Scientist: A tryptophan sits midway along the helical binding surface of our target, an ESAT-6-like protein from Streptosporangiaceae.

The target is: MAPRTAAEHARLKEAGLKTDDAAGAITTIRNMLEGHTAELRAGWDGDSARSFENVFGIWRTEMTNVINELVGLSEKLGRIEERYRATHQIQAAETNKLAAQINQ

The starting 87-residue minibinder is: EEEEEEEEEEEEEEEEEEEIEKELKRIIKRLGRILKAQKKFAKLFKGRKSGDGADPMMDEIERFIKEYLEILKDIKEFEEDLKKKKD

Predicted starting complex, target first:
């Protein structure tokens, strides 16, 4: 098996950053629509208002679920990138230590 | 024994990437369902006028649908980039 390249780890880091950006964007959309919904509901009544309220509750739950999934994924991607960086730091330190011992 | 530890680490990293790809696919599907629900939602209120505010609410929902489409495209691109590390 070939080891992962630096380019592959850079893609994982970028994916983590963009996943986090997506979670923030979706959080903003959820919050804005909740605010607009409250304003519109104040002047809206009847069967369509009740149907909207029922569907909006389901929508809000799904939005919150996807936000949590994106945050969890972003954290997982960050941990993978951190392990890659730590592994390369350890390998460099061992190589430097060996070189120093030889040069003594 | 060190060779065995390196193989286990490589297998764990491959399993984590497969989990990430599966998580991205689930997220893409959930966003697609949310988008479809919003489109059905907008059509529902367009056909049932109460007379005092439904049109502006439908315009806001359509605006948010466009924002979700951009987010969905970005997430699909990331999922595809992860798959390109191989056939």
């Amino acid at each position: 098996m070939a080891p992962r390249t630096a380019a592959e780890h850079a893609r994982l880091k970028e994916a983590g950053l963009k996943t986090d950006d997506a979670a923030g964007a979706i959080t903003t959309i959820r919050n804005m629509l909740e605010g607009h919904t409250a304003e519109l509901r104040a002047g809206w009544d009847g069967d369509s208002a009740r149907s909207f309220e029922n569907v909006f509750g389901i929508w809000r739950t799904e939005m919150t679920n996807v936000i949590n999934e994106l945050v969890g994924l972003s954290e997982k991607l960050g941990r993978i990138e951190e392990r890659y960086r730590a592994t390369h730091q350890i390998q460099a330190a061992e190589t430097n230590k060996l070189a120093a011992q030889i040069n003594q | 024994e060190e060779e065995e530890e390196e193989e286990e680490e490589e297998e764990e990293e491959e399993e984590e990437e497969e989990e990430i790809e599966k998580e991205l696919k689930r997220i893409i599907k959930r966003l697609g369902r949310i988008l479809k629900a919003q489109k059905k939602f907008a059509k529902l209120f367009k056909g049932r006028k109460s007379g005092d505010g439904a049109d502006p609410m439908m315009d806001e929902i359509e605006r948010f649908i466009k924002e979700y489409l951009e987010i969905l495209k970005d997430i699909k691109e990331f999922e595809e980039d992860l798959k390109k590390k191989k056939d």

Colleague: That is target W59. The binder's first helix runs past it, along a hydrophobic strip edged with charges, while the second covers target I29, M32 and L33. All structures and binding effects here, however plausible, are computed rather than measured.

Scientist: Does mutating the binder's A to R at position 54, M to I at 57 and L to V at 82 make it less effective?

Colleague: Yes, predicted binding is weaker. Originally, in the second helix, M57 grazes target L40, L82 grazes target L12, and A54 has no steady partner. The mutant cannot be placed reliably, so contacts offer no explanation.

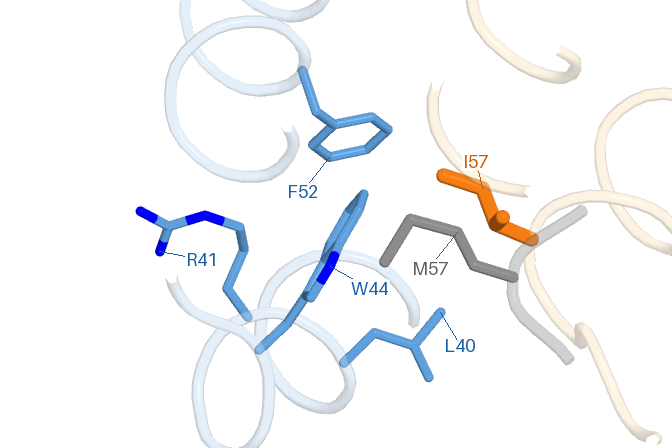
M to I at position 57, overlaid on the earlier pose, with the old side chain gray, the new orange, and target L40, R41, W44 and F52 blue. The close-ups each come from a single predicted structure, whose polar contacts are dashed; only those that persist from model to model count as bonds in the text.

Scientist: E to L at position 10, E to G at 13 and I to Y at 20 would impair recognition. True?

Colleague: True, as modelled. Binder E10 originally brushes target M1, E13 pairs with target R4, and I20 nestles among target L73, K76, L77 and I80. The new pose is uncertain; glycine may loosen the helix, or tyrosine may crowd the site.

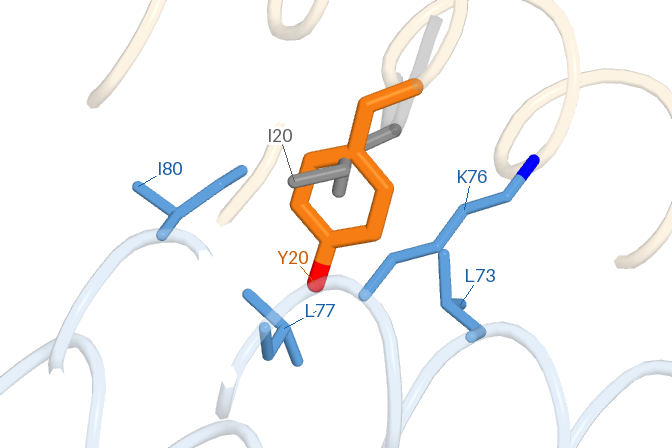
I to Y at position 20, beside target L73, K76, L77 and I80.

Scientist: Does L to M at position 44 damage the interface?

Colleague: No, predicted binding holds. Leucine only grazes target S51, whereas methionine lies against S51, F52 and V55, without evident benefit. Leucine stays.

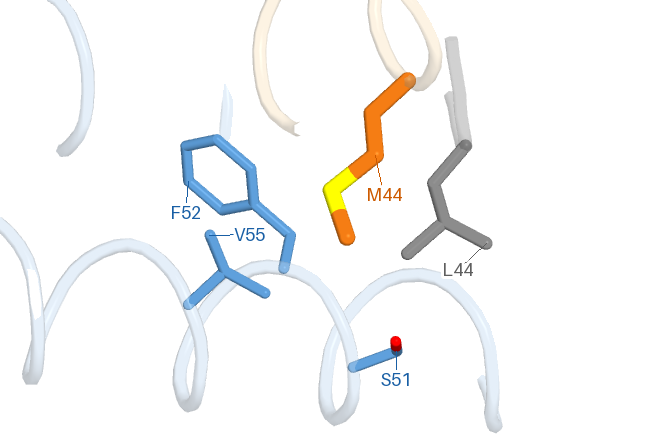
L to M at position 44, beside target S51, F52 and V55.

Scientist: Does Y to Q at position 68 favour or disfavour binding?

Colleague: Neither, in the prediction. Tyrosine touches target I29 and M63; glutamine meets A22 instead. The pose shifts, adding second-helix contacts with target K18, I26 and I29 that may offset losing the ring.

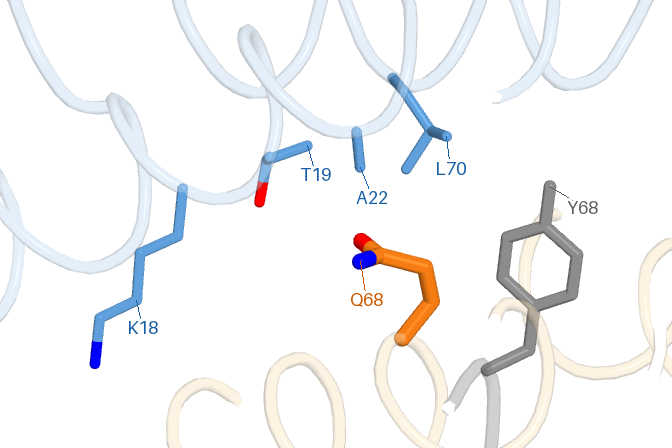
Y to Q at position 68, overlaid on the new pose, with target K18, T19, A22 and L70.

Scientist: Characterise the effect of E to W at position 14.

Colleague: Unfavourable: predicted binding suffers. Tryptophan rests on target M1, which glutamate hardly reaches. That added contact does not explain the decline.

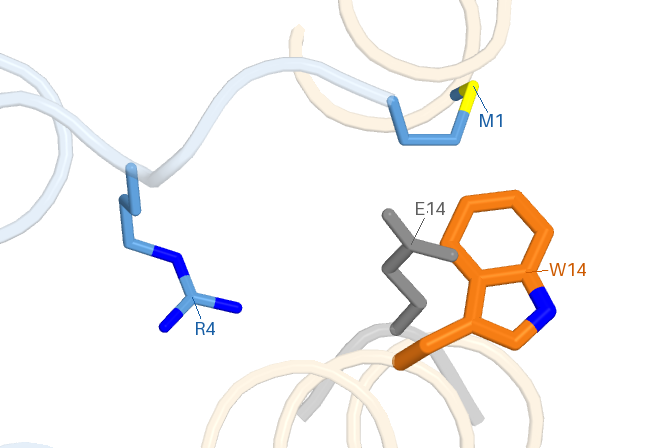
E to W at position 14, near target M1 and R4.

Scientist: Are E to W at position 13, I to L at 20 and Y to L at 68 likely to hurt?

Colleague: Yes, they are predicted to. Position 13 trades target R4 for I80 and Y84, position 20 loses target L73, and position 68 moves to target L70. In the shifted pose, binder E17 also loses target R4, and binder Q38 leaves W59. No single mutation can be blamed.

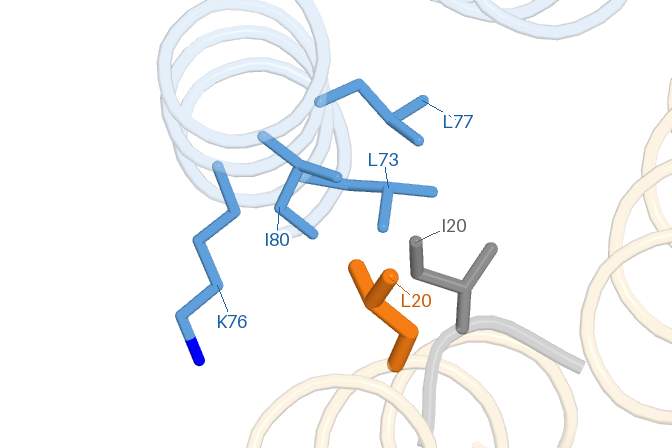
I to L at position 20, beside target L73, K76, L77 and I80.

Scientist: Does I to M at position 61 make the binder less effective?

Colleague: No, it is modelled as about equally effective. Methionine reaches target W59 where isoleucine has no steady contact, but touching that ring is apparently not enough.

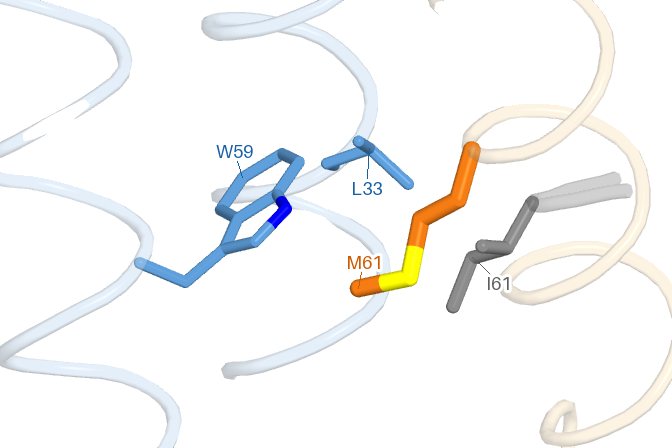
I to M at position 61, overlaid on the new pose, with target L33 and W59.

Scientist: R to K at position 30 would impair recognition. True?

Colleague: True, predicted recognition declines. Arginine forms salt bridges with target E62 and E69; lysine keeps only the latter and loses packing against target N65. Arginine's broad, branched tip probably spans the two acids better.

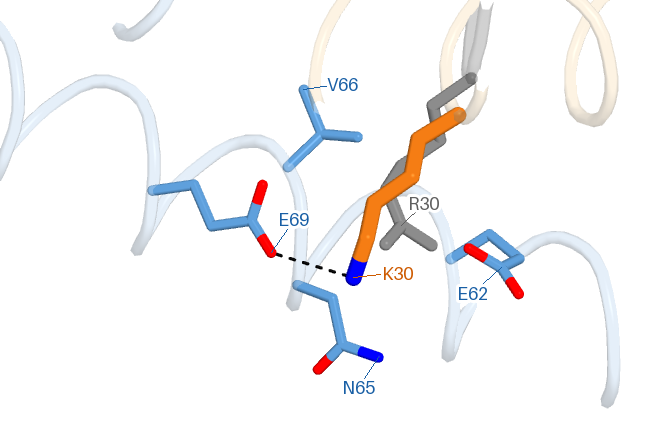
R to K at position 30, beside target E62, N65, V66 and E69.

Scientist: Can you tell me whether L to Y at position 31 damages the interface?

Colleague: Yes, binding is expected to suffer. Tyrosine keeps leucine's contact with target V66 and adds I26. Its polar hydroxyl may be costly among these hydrophobic neighbours.

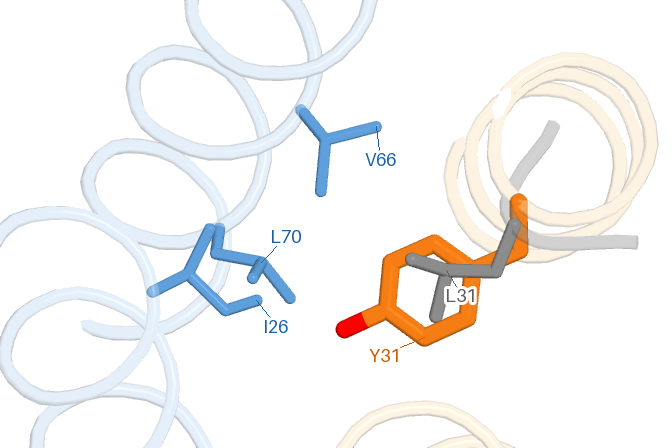
L to Y at position 31, beside target I26, V66 and L70.

Scientist: Comment on whether Y to E at position 68 favours binding.

Colleague: It greatly favours predicted binding, and this design replaces the start as the running best. Glutamate keeps target I29 and releases M63, while binder E60 gains packing and a hydrogen bond with target H36. The second helix may sit better. Since similarly sized glutamine brings no gain, the charge probably matters, though E68 shows no salt bridge.

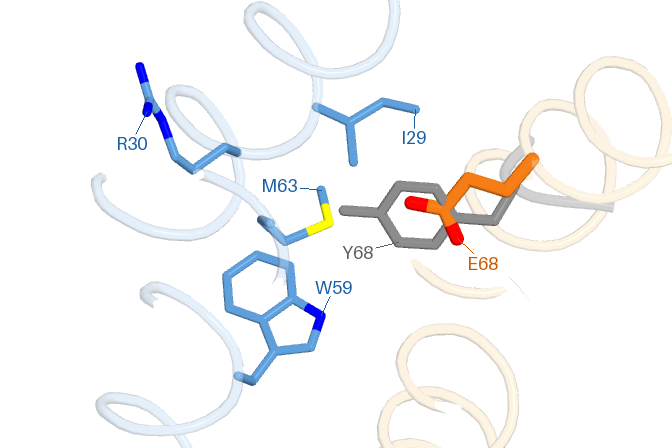
Y to E at position 68, near target I29, R30, W59 and M63.

Scientist: With E68 carried forward, what is the effect of L to M at position 24?

Colleague: Strongly unfavourable, as computed. Both residues touch target L73, but the second helix loses contacts with target I29, L40 and L77. Branched leucine may help seat both helices.

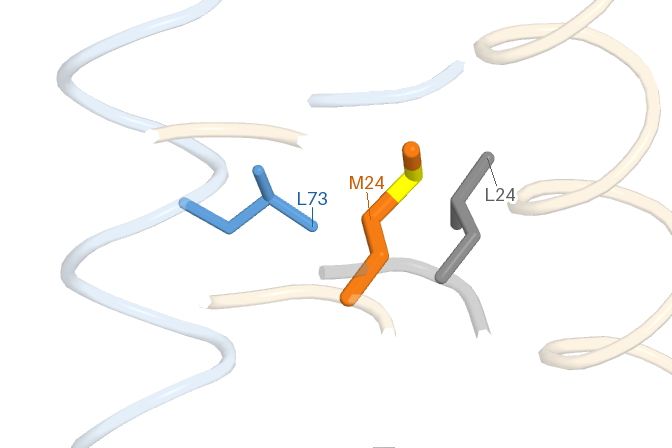
L to M at position 24, beside target L73.

Scientist: Is I to F at position 34 likely to hurt the interaction?

Colleague: Yes, the predicted loss is large. The ring keeps target E62 and M63 but exchanges V66 for W59. Binder R30 loses its bridge to target E62, and binder Q38 its hydrogen bond to W59, suggesting that the bulk displaces useful neighbours.

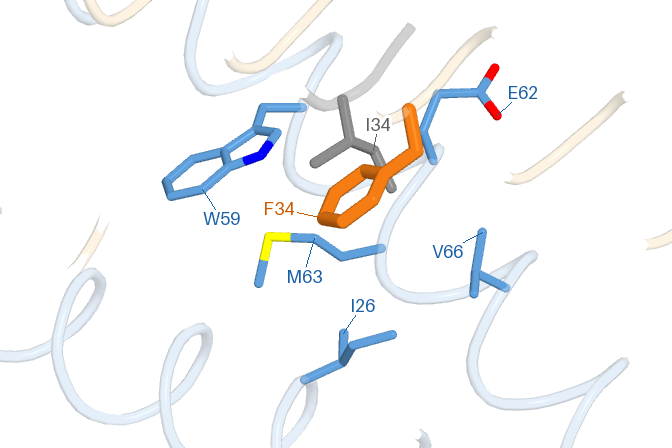
I to F at position 34, among target I26, W59, E62, M63 and V66.

Scientist: Do E to F at position 68, F to N at 78 and K to L at 85 make the binder less effective?

Colleague: Yes, far less, in the prediction. Position 68 swaps target I29 for I26 and M63. Position 78 loses target L12 and L77, keeping A15 and gaining K18, while L85 newly meets target E8, R11 and L12. Losing either the glutamate or the aromatic packing at 78 could be responsible.

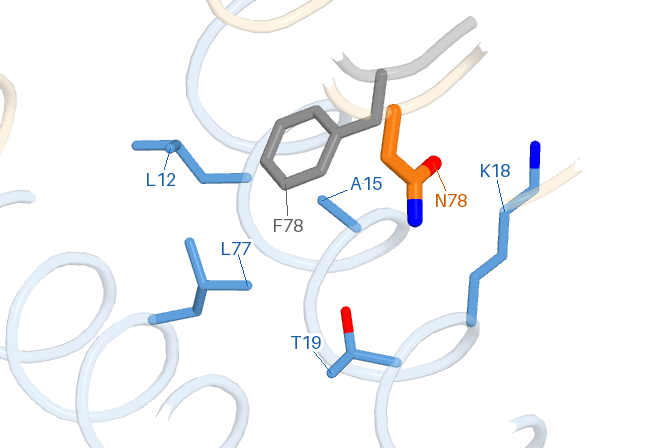
F to N at position 78, near target L12, A15, K18, T19 and L77.

Scientist: E to I at position 13, F to M at 41 and F to L at 45 would impair recognition. True?

Colleague: Not true; predicted recognition improves, and all three join the running best. Position 13 exchanges polar bonds with target R4 for packing against I80 and Y84. Binder M41 retains target F52, V55, F56 and W59, and binder L45 retains target L40, W44 and F52. Slimmer side chains may fit this aromatic patch better, but no mutation's share is isolated.

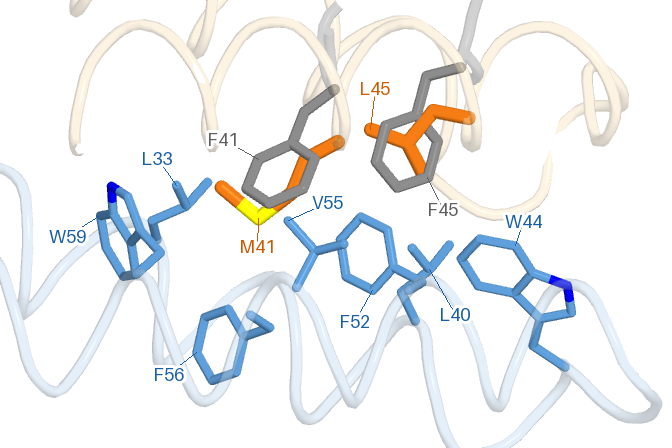
F to M at position 41 and F to L at 45, with target L40, W44, F52, V55, F56 and W59.

Scientist: Do E to M at position 16, R to K at 30 and F to K at 64 damage the interface?

Colleague: Yes, modelled binding suffers. Position 16 loses its salt bridge with target R83, and position 30 its bridge with target E62. Position 64 leaves target I29, M32 and L33 for I26 as the pose shifts. Charged lysine plausibly suits that hydrophobic patch poorly, though any of the three may contribute.

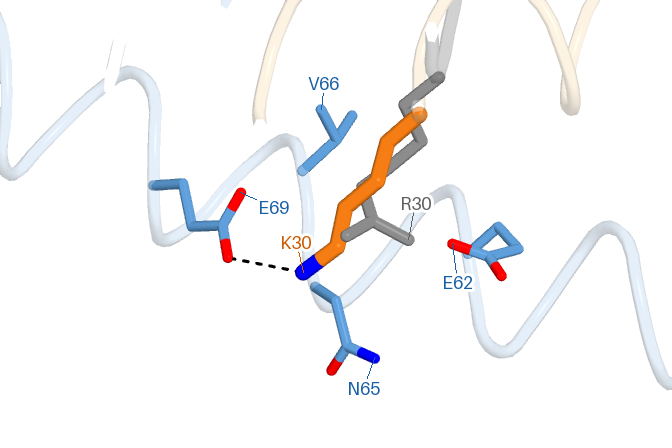
R to K at position 30, near target E62, N65, V66 and E69.

Scientist: Do L to M at position 31, R to F at 48 and K to L at 85 favour or disfavour binding?

Colleague: Neither, as predicted. Position 31 moves from target V66 to I26. Position 48 keeps target L40 and W44 but loses a hydrogen bond to G43's backbone. Position 85 trades a salt bridge with target E8 for packing against R4 and E8. These exchanges may cancel.

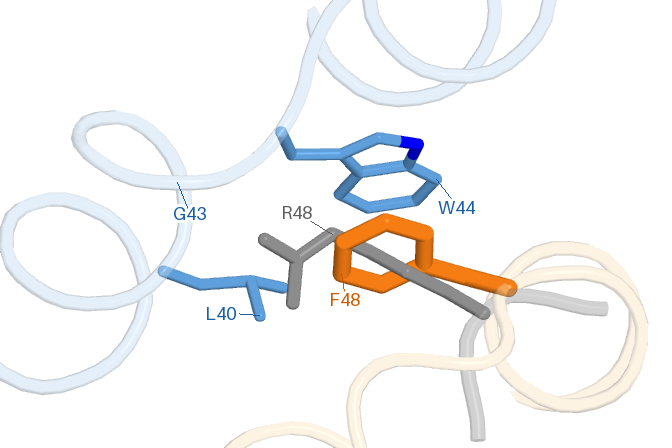
R to F at position 48, beside target L40, G43 and W44.

Scientist: Characterise K to I at position 83.

Colleague: Neutral: predicted binding is essentially unaltered. Neither side chain, near the binder's end, steadily touches the target.

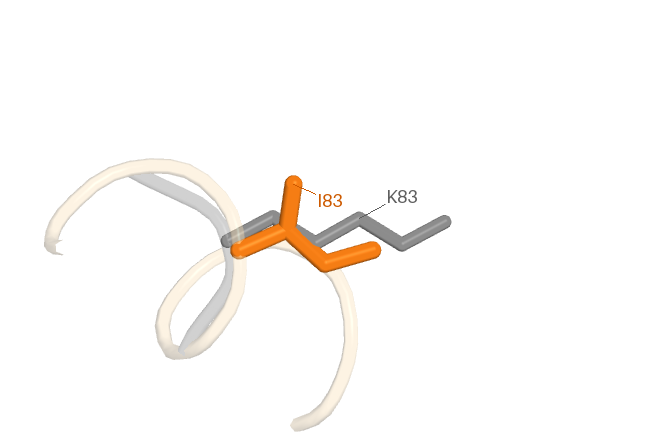
K to I at position 83, with no target residue close enough to draw.

Scientist: Are E to S at position 9, I to L at 13 and R to E at 48 likely to hurt?

Colleague: No, the computed interaction stays about the same. Position 9 loses its bridge to target R83, and position 13 keeps target I80 but loses Y84. Position 48 leaves target L40, G43 and W44 to hydrogen-bond with target S48, perhaps compensating.

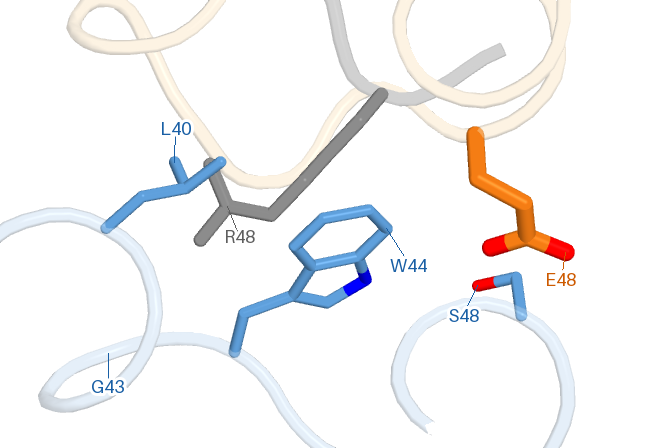
R to E at position 48, near target L40, G43, W44 and S48.

Scientist: Do E to L at position 6, R to H at 26 and E to Y at 77 make the binder less effective?

Colleague: No, predicted binding is similar. Position 6 gains packing against target T87, I90 and Q91, while binder H26 and Y77 have no steady partners. Contacts lost elsewhere with target V66 and Y84 may offset that gain.

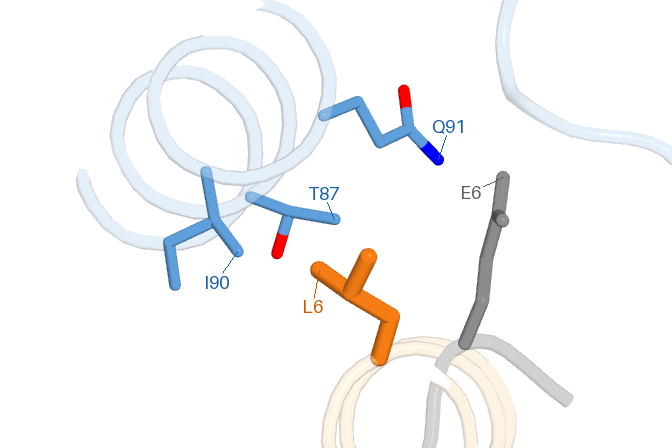
E to L at position 6, beside target T87, I90 and Q91.

Scientist: Which design is best overall?

Colleague: The one carrying Y to E at position 68, E to I at 13, F to M at 41 and F to L at 45. It has a confidently modelled interface and is predicted to bind far better than the start.

Its sequence is: EEEEEEEEEEEEIEEEEEEIEKELKRIIKRLGRILKAQKKMAKLLKGRKSGDGADPMMDEIERFIKEELEILKDIKEFEEDLKKKKD

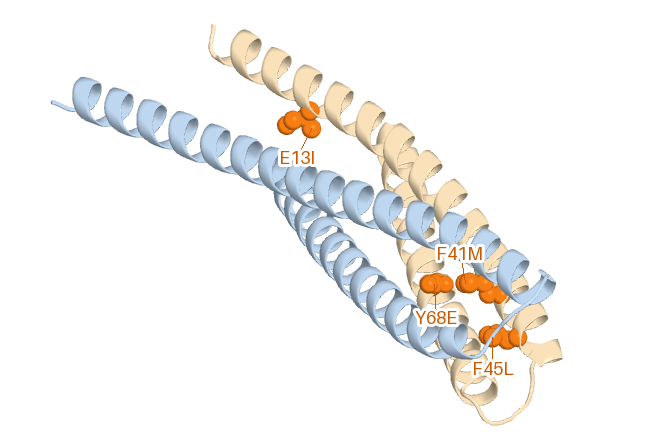
The final complex, with the target pale blue, the binder pale orange and side chains differing from the start as orange spheres.

Scientist: So what does this target want from a binder?

Colleague: The predictions favour nonaromatic hydrophobic side chains along the binder's first helix: I13, I20, L24, I27, L31 and I34 against the target's long strip, then M41 and L45 against its aromatic patch. Alongside, they favour binder R30 spanning target E62 and E69, and the best design keeps Q38 bonded to target W59 and glutamates facing target K76 and R83.

On the second helix, they favour glutamate at 68, with binder E60 meeting target H36 and phenylalanines at 64 and 78 covering hydrophobic patches, though evidence for those rings comes from combined mutations. Positions 44, 48, 61 and 83 tolerate the changes tried. The predictions argue against aromatic rings at 14, 31 and 34, and against even the conservative swaps to methionine at 24 or lysine at 30.